User: The target is a tyrosine-type recombinase/integrase from Pseudomonadota.

Target sequence: MIGALQVSAIETDHIVRILAPIWTIKTETATRLRGRIESILDWATVSRLRQGENPARWRGHLEFLLANPNKVAPVRNFPALPWTEMAAFMAELRRREGTSARALEFAILTAARSGEVRGARWEEISLGRHLWIVPAARMRAGKEHRVPLSDAATGLLCSLPQQEGLLFPGQKNQPLSDMSRTAVLRRMGRPSITVHGFRSAFRDWCAEAPGNNFAREVCEHALAHQLADRVEAAYQRGDLFAKRVALMQAWADYCCGKASC

Starting minibinder: SSSSLGSSFSPEEALQLIFRLLESAVAEQEERLKKAKKEADSSDDSEDEIEELEYELDSDLRMLAEFKEAVFKEYEQ

This is the structural model for those sequences.
Amino acid sequence: MIGALQVSAIETDHIVRILAPIWTIKTETATRLRGRIESILDWATVSRLRQGENPARWRGHLEFLLANPNKVAPVRNFPALPWTEMAAFMAELRRREGTSARALEFAILTAARSGEVRGARWEEISLGRHLWIVPAARMRAGKEHRVPLSDAATGLLCSLPQQEGLLFPGQKNQPLSDMSRTAVLRRMGRPSITVHGFRSAFRDWCAEAPGNNFAREVCEHALAHQLADRVEAAYQRGDLFAKRVALMQAWADYCCGKASC
Amino acid sequence: SSSSLGSSFSPEEALQLIFRLLESAVAEQEERLKKAKKEADSSDDSEDEIEELEYELDSDLRMLAEFKEAVFKEYEQ
Repeated sequence: MIGALQVSAIETDHIVRILAPIWTIKTETATRLRGRIESILDWATVSRLRQGENPARWRGHLEFLLANPNKVAPVRNFPALPWTEMAAFMAELRRREGTSARALEFAILTAARSGEVRGARWEEISLGRHLWIVPAARMRAGKEHRVPLSDAATGLLCSLPQQEGLLFPGQKNQPLSDMSRTAVLRRMGRPSITVHGFRSAFRDWCAEAPGNNFAREVCEHALAHQLADRVEAAYQRGDLFAKRVALMQAWADYCCGKASC
Repeated sequence: SSSSLGSSFSPEEALQLIFRLLESAVAEQEERLKKAKKEADSSDDSEDEIEELEYELDSDLRMLAEFKEAVFKEYEQ
């Protein structure tokens, strides 16, 4: 215990001396450390143990003194399972019990974003039509997104213990946390891949798997991506739903071991 | 306010204070995990919550070790 020391004396120079040695070689840990120090110093300000600006604040302060984390360790793609390993991974995932494992399985089968799956509700599902309609308010692009449900995705939903409210309720009927599916990956011995990386695996499978001839724009629409090329986007007609039905069924068949590729 | 403690604060003393405050915050995380284990049922959702807390605690402990290695090595002379 450092008995006589005062948190009010902690200044920017102290924070930089802590962070700089590890900022470029262990950037994820350094970023976590900065956030923890910032939280401590915010607590100290609320507790009236210090005054003034937080010297650990990133926006408007340390961002001018330390390298941009994205430039030091740029995020180019989410770390992903190679698509060739997907069938074995899915077989292991399907043996695991629990809401988090089912939510991860559904995210893989639909290629949907984590937040879209965590917030999914039964009102959005038409099992008979094999269709999931994500309302515009829950989409990043602000447009309603129709998601075709493969036979495997429909079967998964039919197996769930309740058919109302959230598809994948966590404790106290709250949406699952982002980390709940990350914990599933860690328990499966895959701590280096991310839930978001399965969208990269899907895209890679579309482009690389033998026998696939799906057009790039069909894949991008399945991922609910806005096309980067404005000319290409202007020529896009509709959401290519019928082609996406075939695409998502082929993906599910591959993931579940029904395809020989 | 008294100037005798706050204004004579060496860089090394500031780093040691920050380290001690971080240790205290991590100890609170450890208590949170212990409480969650005590209150857990046998469901997979309780197990998932405990594993999330264990992951966060391990990440915090690794962060402390790297802080100590990178920072106190410079000041251990």

Expert: All structures and binding effects here are computed predictions, not measurements.

User: Would the D45E/E51R mutant bind the target more weakly or more strongly than the starting design?

Expert: Probably neither; the predictions are roughly equal. Neither position, both in binder helix 2, holds a steady target contact before or after. The binder shifts, losing some helix 1 packing and the hydrogen bond from its Glu66 to target Thr29. The starting design remains the template, the best so far, on which each mutant is built.

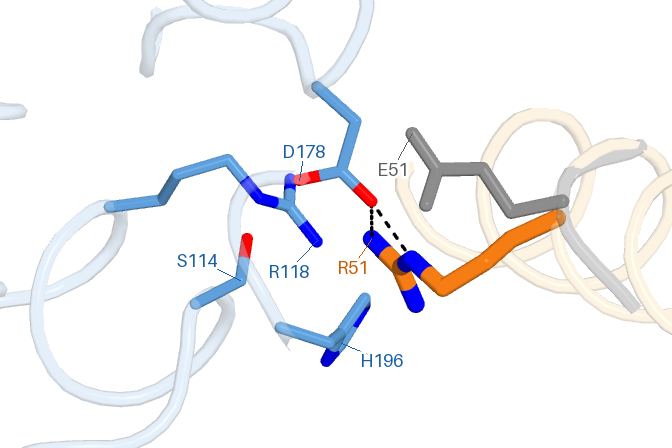
E51R near target Ser114, Arg118, Asp178 and His196, with the overlaid old side chain gray, the new one orange and target residues blue. Dashes in these pictures mark polar contacts in a single prediction; the text counts only contacts that most of the models share.

User: Is D48F/S59N better, worse or the same as the template?

Expert: About the same, as modelled. On binder helix 2, Asn59 rests against target Arg32 as serine did, despite a shifted pose. Phe48, like the aspartate before it, finds no lasting partner, so its ring adds no steady packing. Neither mutation is kept.

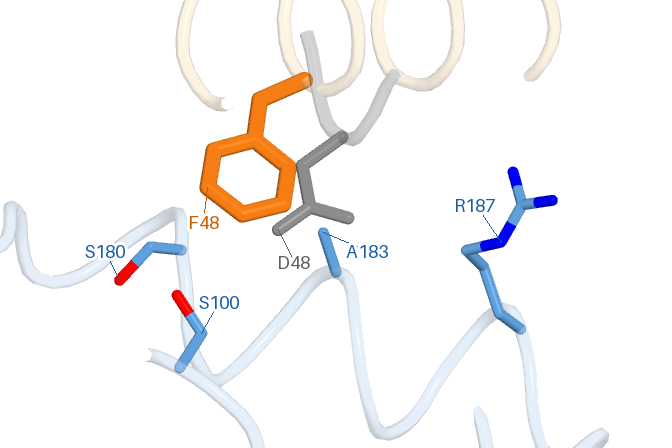
D48F with target Ser100, Ser180, Ala183 and Arg187.

User: Does E56Y/M63Y make this a weaker binder?

Expert: Yes, far weaker in the prediction, so the template stays. In its helix 2, Glu56 forms a salt bridge and a backbone hydrogen bond with target Arg32, while binder Met63 nestles among target Thr29, Arg32, Leu33 and Arg36. The mutant cannot be placed reliably. Losing the charge pair could be responsible, as could forcing a rigid ring where a flexible chain fits.

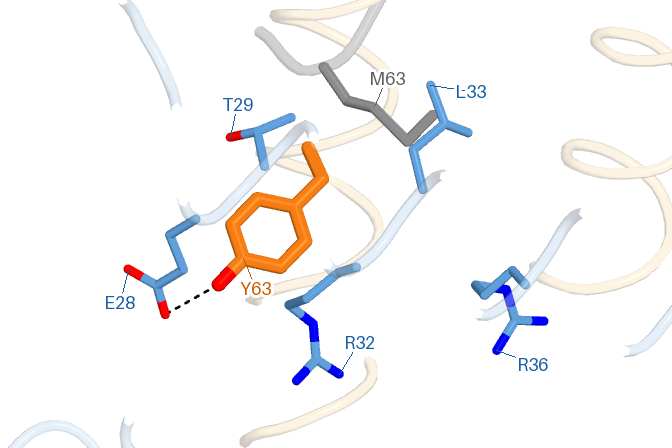
M63Y with target Thr29, Arg32, Leu33 and Arg36.

User: Is it correct to say that E52A/E66L outperforms the template?

Expert: No, it is predicted to underperform and is dropped. In binder helix 2, Glu52 has no regular partner, but Glu66 hydrogen-bonds to target Thr29, which a leucine side chain cannot do. That may be the cost, though the mutant's pose is uncertain and D45E/E51R loses the same bond without apparent harm.

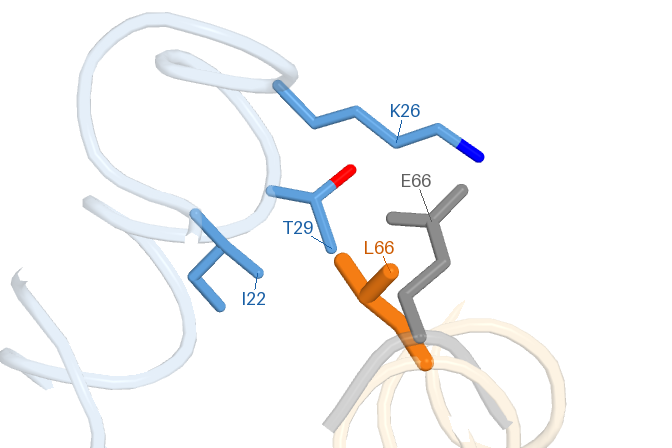
E66L with target Ile22, Lys26 and Thr29.

User: Does F67L/V71L represent an improvement in binding?

Expert: No, predicted binding is neither better nor worse, and the template stands. On binder helix 2, Phe67 touches target Ile18 and Leu33, whereas the smaller leucine reaches only Leu33. Binder Leu71 gives up valine's faint brush with target Ile18. The pose shifts, parting binder Ile18 from target Ile18 and breaking the hydrogen bond to target Thr29. The contacts don't explain why these losses are tolerated.

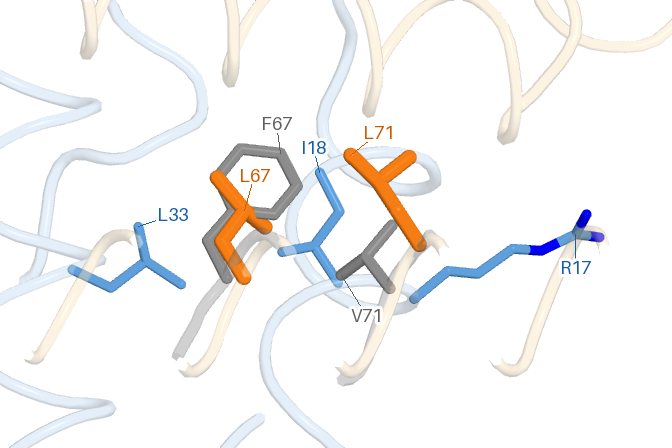
F67L and V71L with target Arg17, Ile18 and Leu33.

User: Does A14K/D45E enhance binding to the target?

Expert: No, it reduces predicted binding and is set aside. Ala14 in binder helix 1 sits against target His14, while binder Asp45 has no stable contact. No dependable pose emerges for the mutant. Since D45E also appears in a neutral mutant, the likelier cause is a long, charged lysine crowding a spot suited to a methyl group.

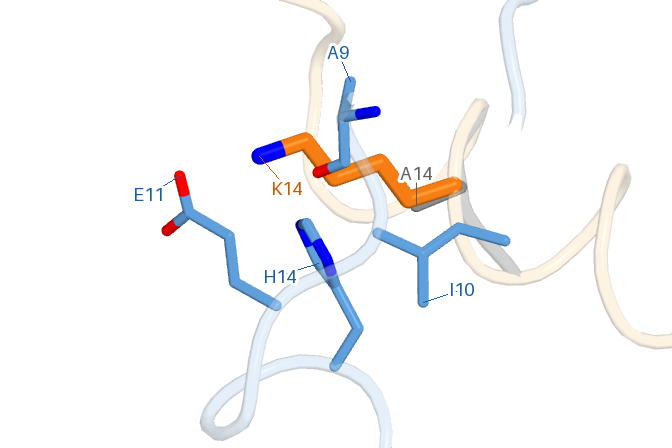
A14K laid onto the template's pose, with target Ala9, Ile10, Glu11 and His14.

User: Would E51D/A70Y bind more weakly than the template, or more strongly?

Expert: More strongly, by prediction, and it becomes the template. Late in binder helix 2, Ala70 only grazes target Ile22, whereas tyrosine lies against both Ile22 and Lys26. Binder Tyr55 also picks up target Thr182, while position 51 stays unengaged. The ring plausibly helps by covering nonpolar surface beyond alanine's reach, though neither mutation is tested alone.

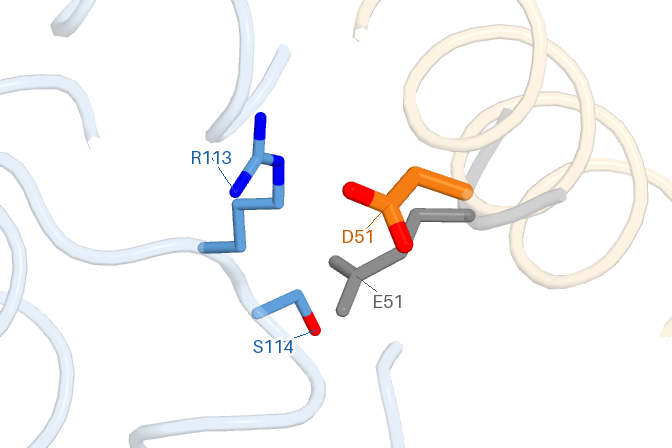
E51D in overlay, with target Arg113 and Ser114.

User: Is F9Y/M63R better, worse or the same for binding?

Expert: Far worse, the prediction says, so neither mutation carries forward. Phe9, in the binder's opening loop, contacts target Ala9, Ile10 and His14, and binder Met63 lies against target Arg32, Leu33 and Arg36. The mutant has no trustworthy pose, but arginine at 63 would bring positive charge between target arginines, making repulsion a reasonable guess. The added hydroxyl at 9 may also contribute.

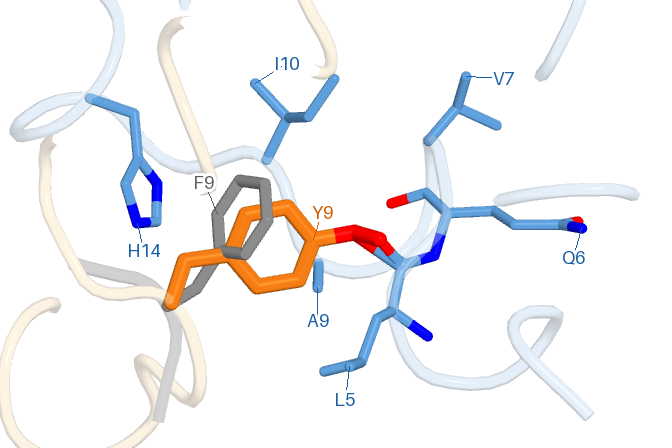
F9Y with target Gln6, Ala9, Ile10 and His14.

User: Does Y55H/M63L weaken the binder?

Expert: Yes, it is expected to bind more weakly and is discarded. In the template's helix 2, Tyr55 meets target Thr182, and Met63 fits beside target Leu33 and its neighbouring arginines. The new contacts are uncertain. Leucine keeps the nonpolar character, so its branched shape may fit less well than methionine, but the histidine could share the blame.

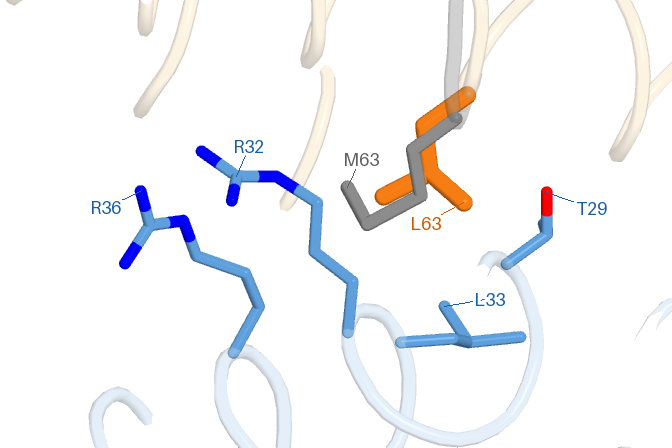
M63L laid onto the template's pose, with target Thr29, Arg32, Leu33 and Arg36.

User: Is it fair to say that L17N/D48N outperforms the template?

Expert: No, it underperforms in the modelling, and the template holds. Leu17 in binder helix 1 packs against target Gln6 and Ile10; in the shifted pose, asparagine merely skims target Leu5 and Gln6. Binder Asn48 gains only a glancing touch on target Ala183 and Val184. Trading hydrophobic packing for a polar amide at 17 is the likelier problem.

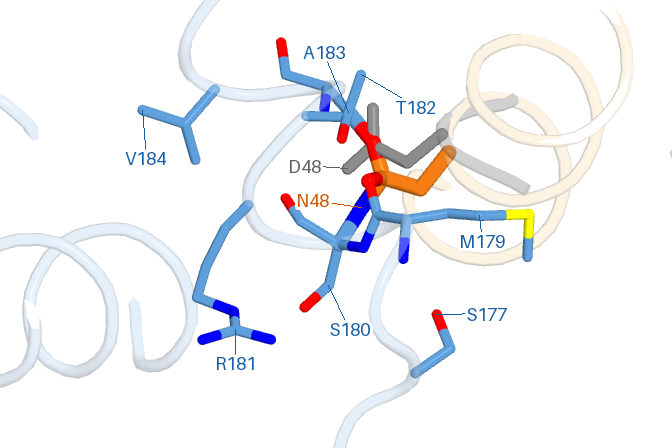
D48N in overlay, with target Ser180, Thr182, Ala183 and Val184.

User: Is L22A/R62K an improvement?

Expert: No, a predicted regression, and it is not kept. Leu22 in binder helix 1 reaches target Leu33, Arg36 and Ile40, whereas Arg62 in helix 2 has no consistent partner. The mutant's placement is unresolved, but alanine would probably leave a hollow in this largely nonpolar patch.

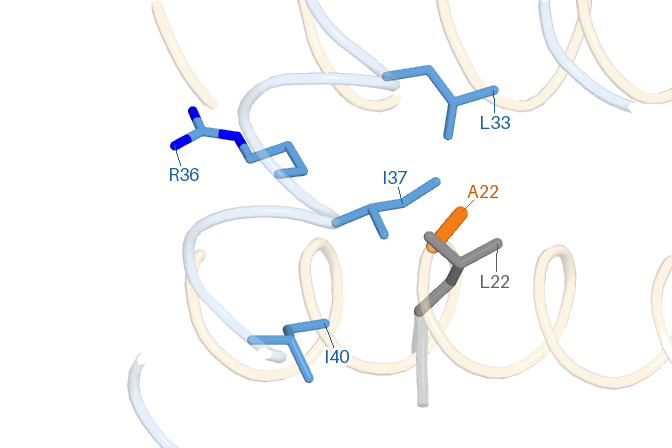
L22A with target Leu33, Arg36, Ile37 and Ile40.

User: Does D48L/Y70H enhance binding?

Expert: No, computed binding is essentially unaltered, so the template is too. Binder His70 keeps tyrosine's contact with target Ile22 but not Lys26, and position 48 remains unengaged. The pose moves, giving up packing on target Thr182, a salt bridge to Arg36 and the hydrogen bond to Thr29. A ring covering target Ile22 may be much of what position 70 needs.

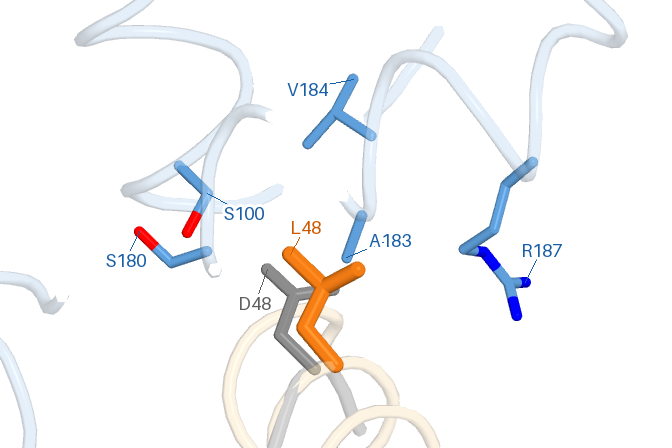
D48L in overlay, with target Ser100, Ser180, Ala183 and Arg187.

User: Would L21F/E52Y bind more weakly or more strongly?

Expert: More weakly, according to the prediction, so it is left behind. Leu21 in binder helix 1 touches target Ile2 and Ile40; phenylalanine instead meets Val7, Ile40 and Trp43 as the pose shifts. Binder position 52 makes no steady contact either way. The bulkier ring may nudge the helix out of its preferred seat, though the contacts alone don't explain the decline.

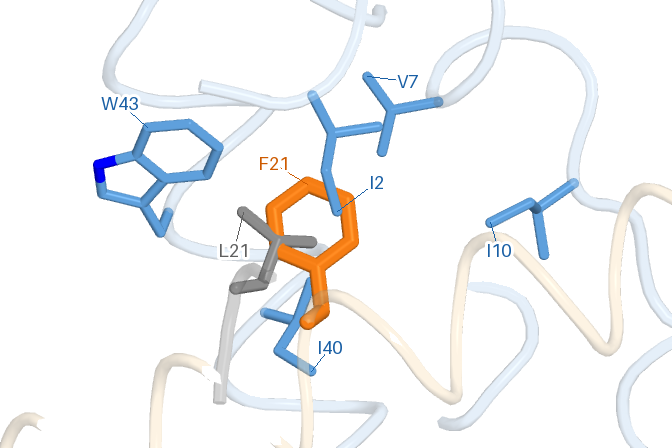
L21F with target Ile2, Val7, Ile40 and Trp43.

User: Is D44S/E56I better, worse or the same as the template?

Expert: Worse, as computed, and the template stays. In binder helix 2, Glu56 forms salt bridges with target Arg32 and Arg36, which isoleucine hardly reaches. Binder Ser44 newly brushes target Glu97 and Gly98, and binder Tyr75 gains a hydrogen bond to the backbone of target Arg17. These apparently fail to make up for the lost charge pairing.

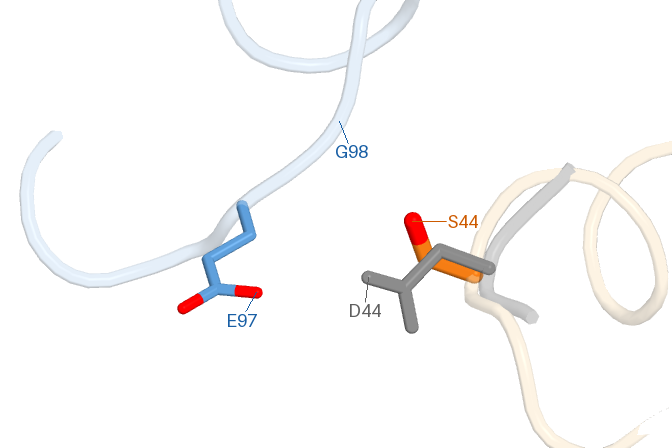
D44S in overlay, with target Glu97 and Gly98.

User: Does F9L/S59K make this a weaker binder?

Expert: Not weaker; it is predicted to be stronger, in fact, and becomes the template. In the binder's loop, Leu9 keeps the backbone hydrogen bond to target His14 and the contact with Ala9, trading packing on Ile10 and His14 for Gln6. Binder Lys59 still leans on target Arg32 and adds a salt bridge to Glu28, while binder Tyr55 leaves target Thr182. The new bridge may outweigh having Arg32's like charge nearby, but either mutation could supply the gain.

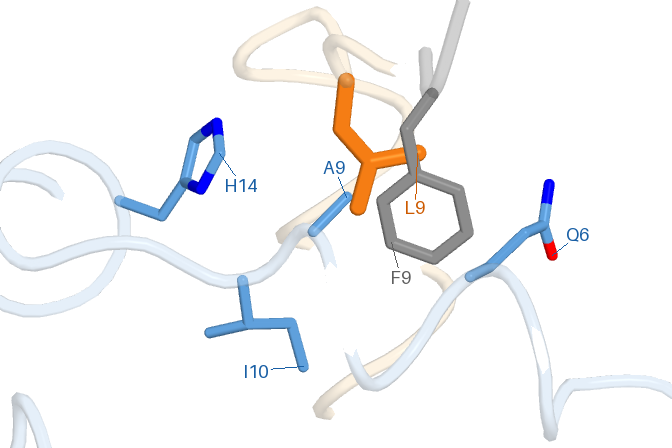
F9L with target Gln6, Ala9, Ile10 and His14.

User: Is it correct that S7G/Y55I outperforms the template?

Expert: No, predicted performance is on par, and neither mutation is adopted. Binder loop position 7 just grazes target Ala9 as serine or glycine. Binder Tyr55, now against target Pro79 and Thr194, loses that packing as isoleucine. The pose shifts and the salt bridge to target Glu28 goes too, suggesting that neither interaction is indispensable.

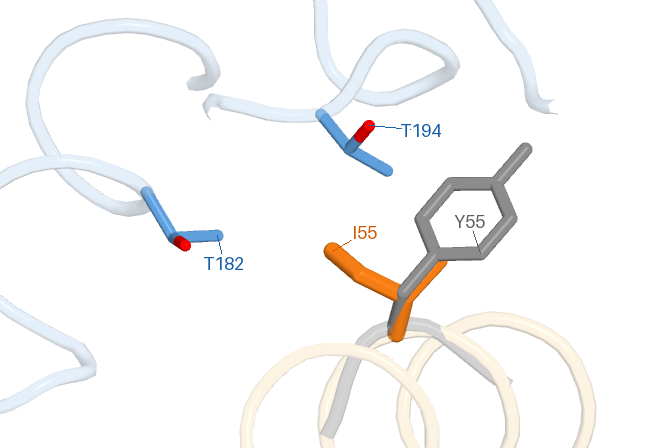
Y55I in overlay, with target Thr182 and Thr194.

User: Does L15A/Q16R represent an improvement?

Expert: Yes, a predicted improvement, making it the new template. In binder helix 1, Ala15 touches target Ile18 as leucine did, and position 16 has no steady partner before or after. As the binder resettles, its Tyr70 gains target Ile25 and its Val71 loses target Ile22. The smaller side chain may allow a better seating, but the contacts give no clear explanation.

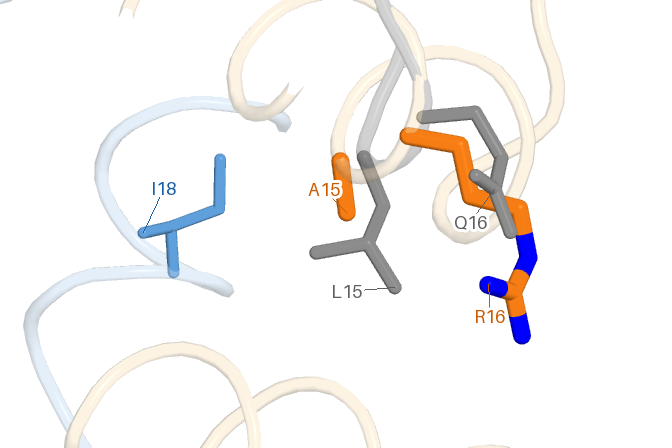
L15A and Q16R in overlay, with target Ile18.

User: Does L21M/E74P enhance binding?

Expert: No, modelled binding is about unchanged, and the template stays. Binder Met21 keeps leucine's contact with target Ile40 and adds Val7 in a shifted pose, perhaps adapting more easily than phenylalanine. Binder position 74 stays out of steady contact, and proline, usually a helix breaker, may be tolerated so near the chain's end.

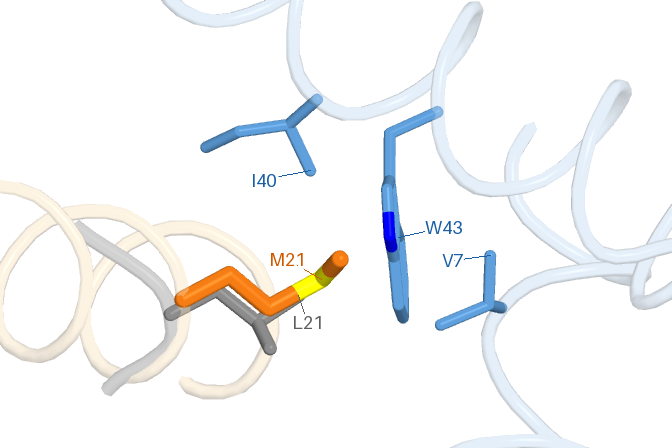
L21M in overlay, with target Val7, Ile40 and Trp43.

User: Which design is best overall?

Expert: The one carrying F9L, L15A, Q16R, E51D, S59K and A70Y. It is predicted to bind far better than the starting design, with a confidently modelled interface.

Its sequence: SSSSLGSSLSPEEAARLIFRLLESAVAEQEERLKKAKKEADSSDDSEDEIDELEYELDKDLRMLAEFKEYVFKEYEQ

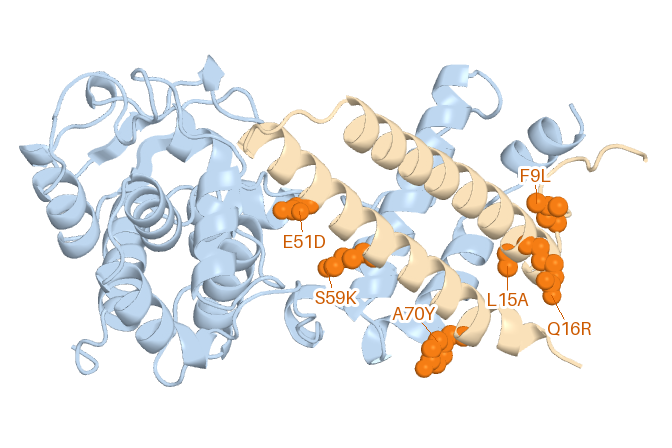
The whole final complex, with the target pale blue, the binder pale orange and side chains that differ from the start as orange spheres.

User: What does this target want from a binder?

Expert: The predictions favor a closely fitted nonpolar face. Binder Leu17, Ile18, Leu21 and Leu22 cover a patch including target Val7, Ile10, Leu33, Ile37 and Ile40, with binder Leu9 alongside and alanines at 14 and 15 against target His14 and Ile18. On helix 2, they favor flexible methionine at 63, a hydrophobic residue at 67 and a ring at 70 over target Ile22.

They also favor complementary polar groups: binder Glu56 and Asp60 facing target Arg32 and Arg36, binder Glu66 by target Thr29, and possibly binder Lys59 by target Glu28 and binder Asp44 by target Arg118.

Because the mutations come in pairs, individual blame is an inference. Still, the predictions argue against lysine at binder position 14, a polar residue at 17, a bulky ring at 21, shrinking Leu22, swapping Glu56 or Glu66 for hydrophobic residues, and especially replacing Met63 with tyrosine or arginine.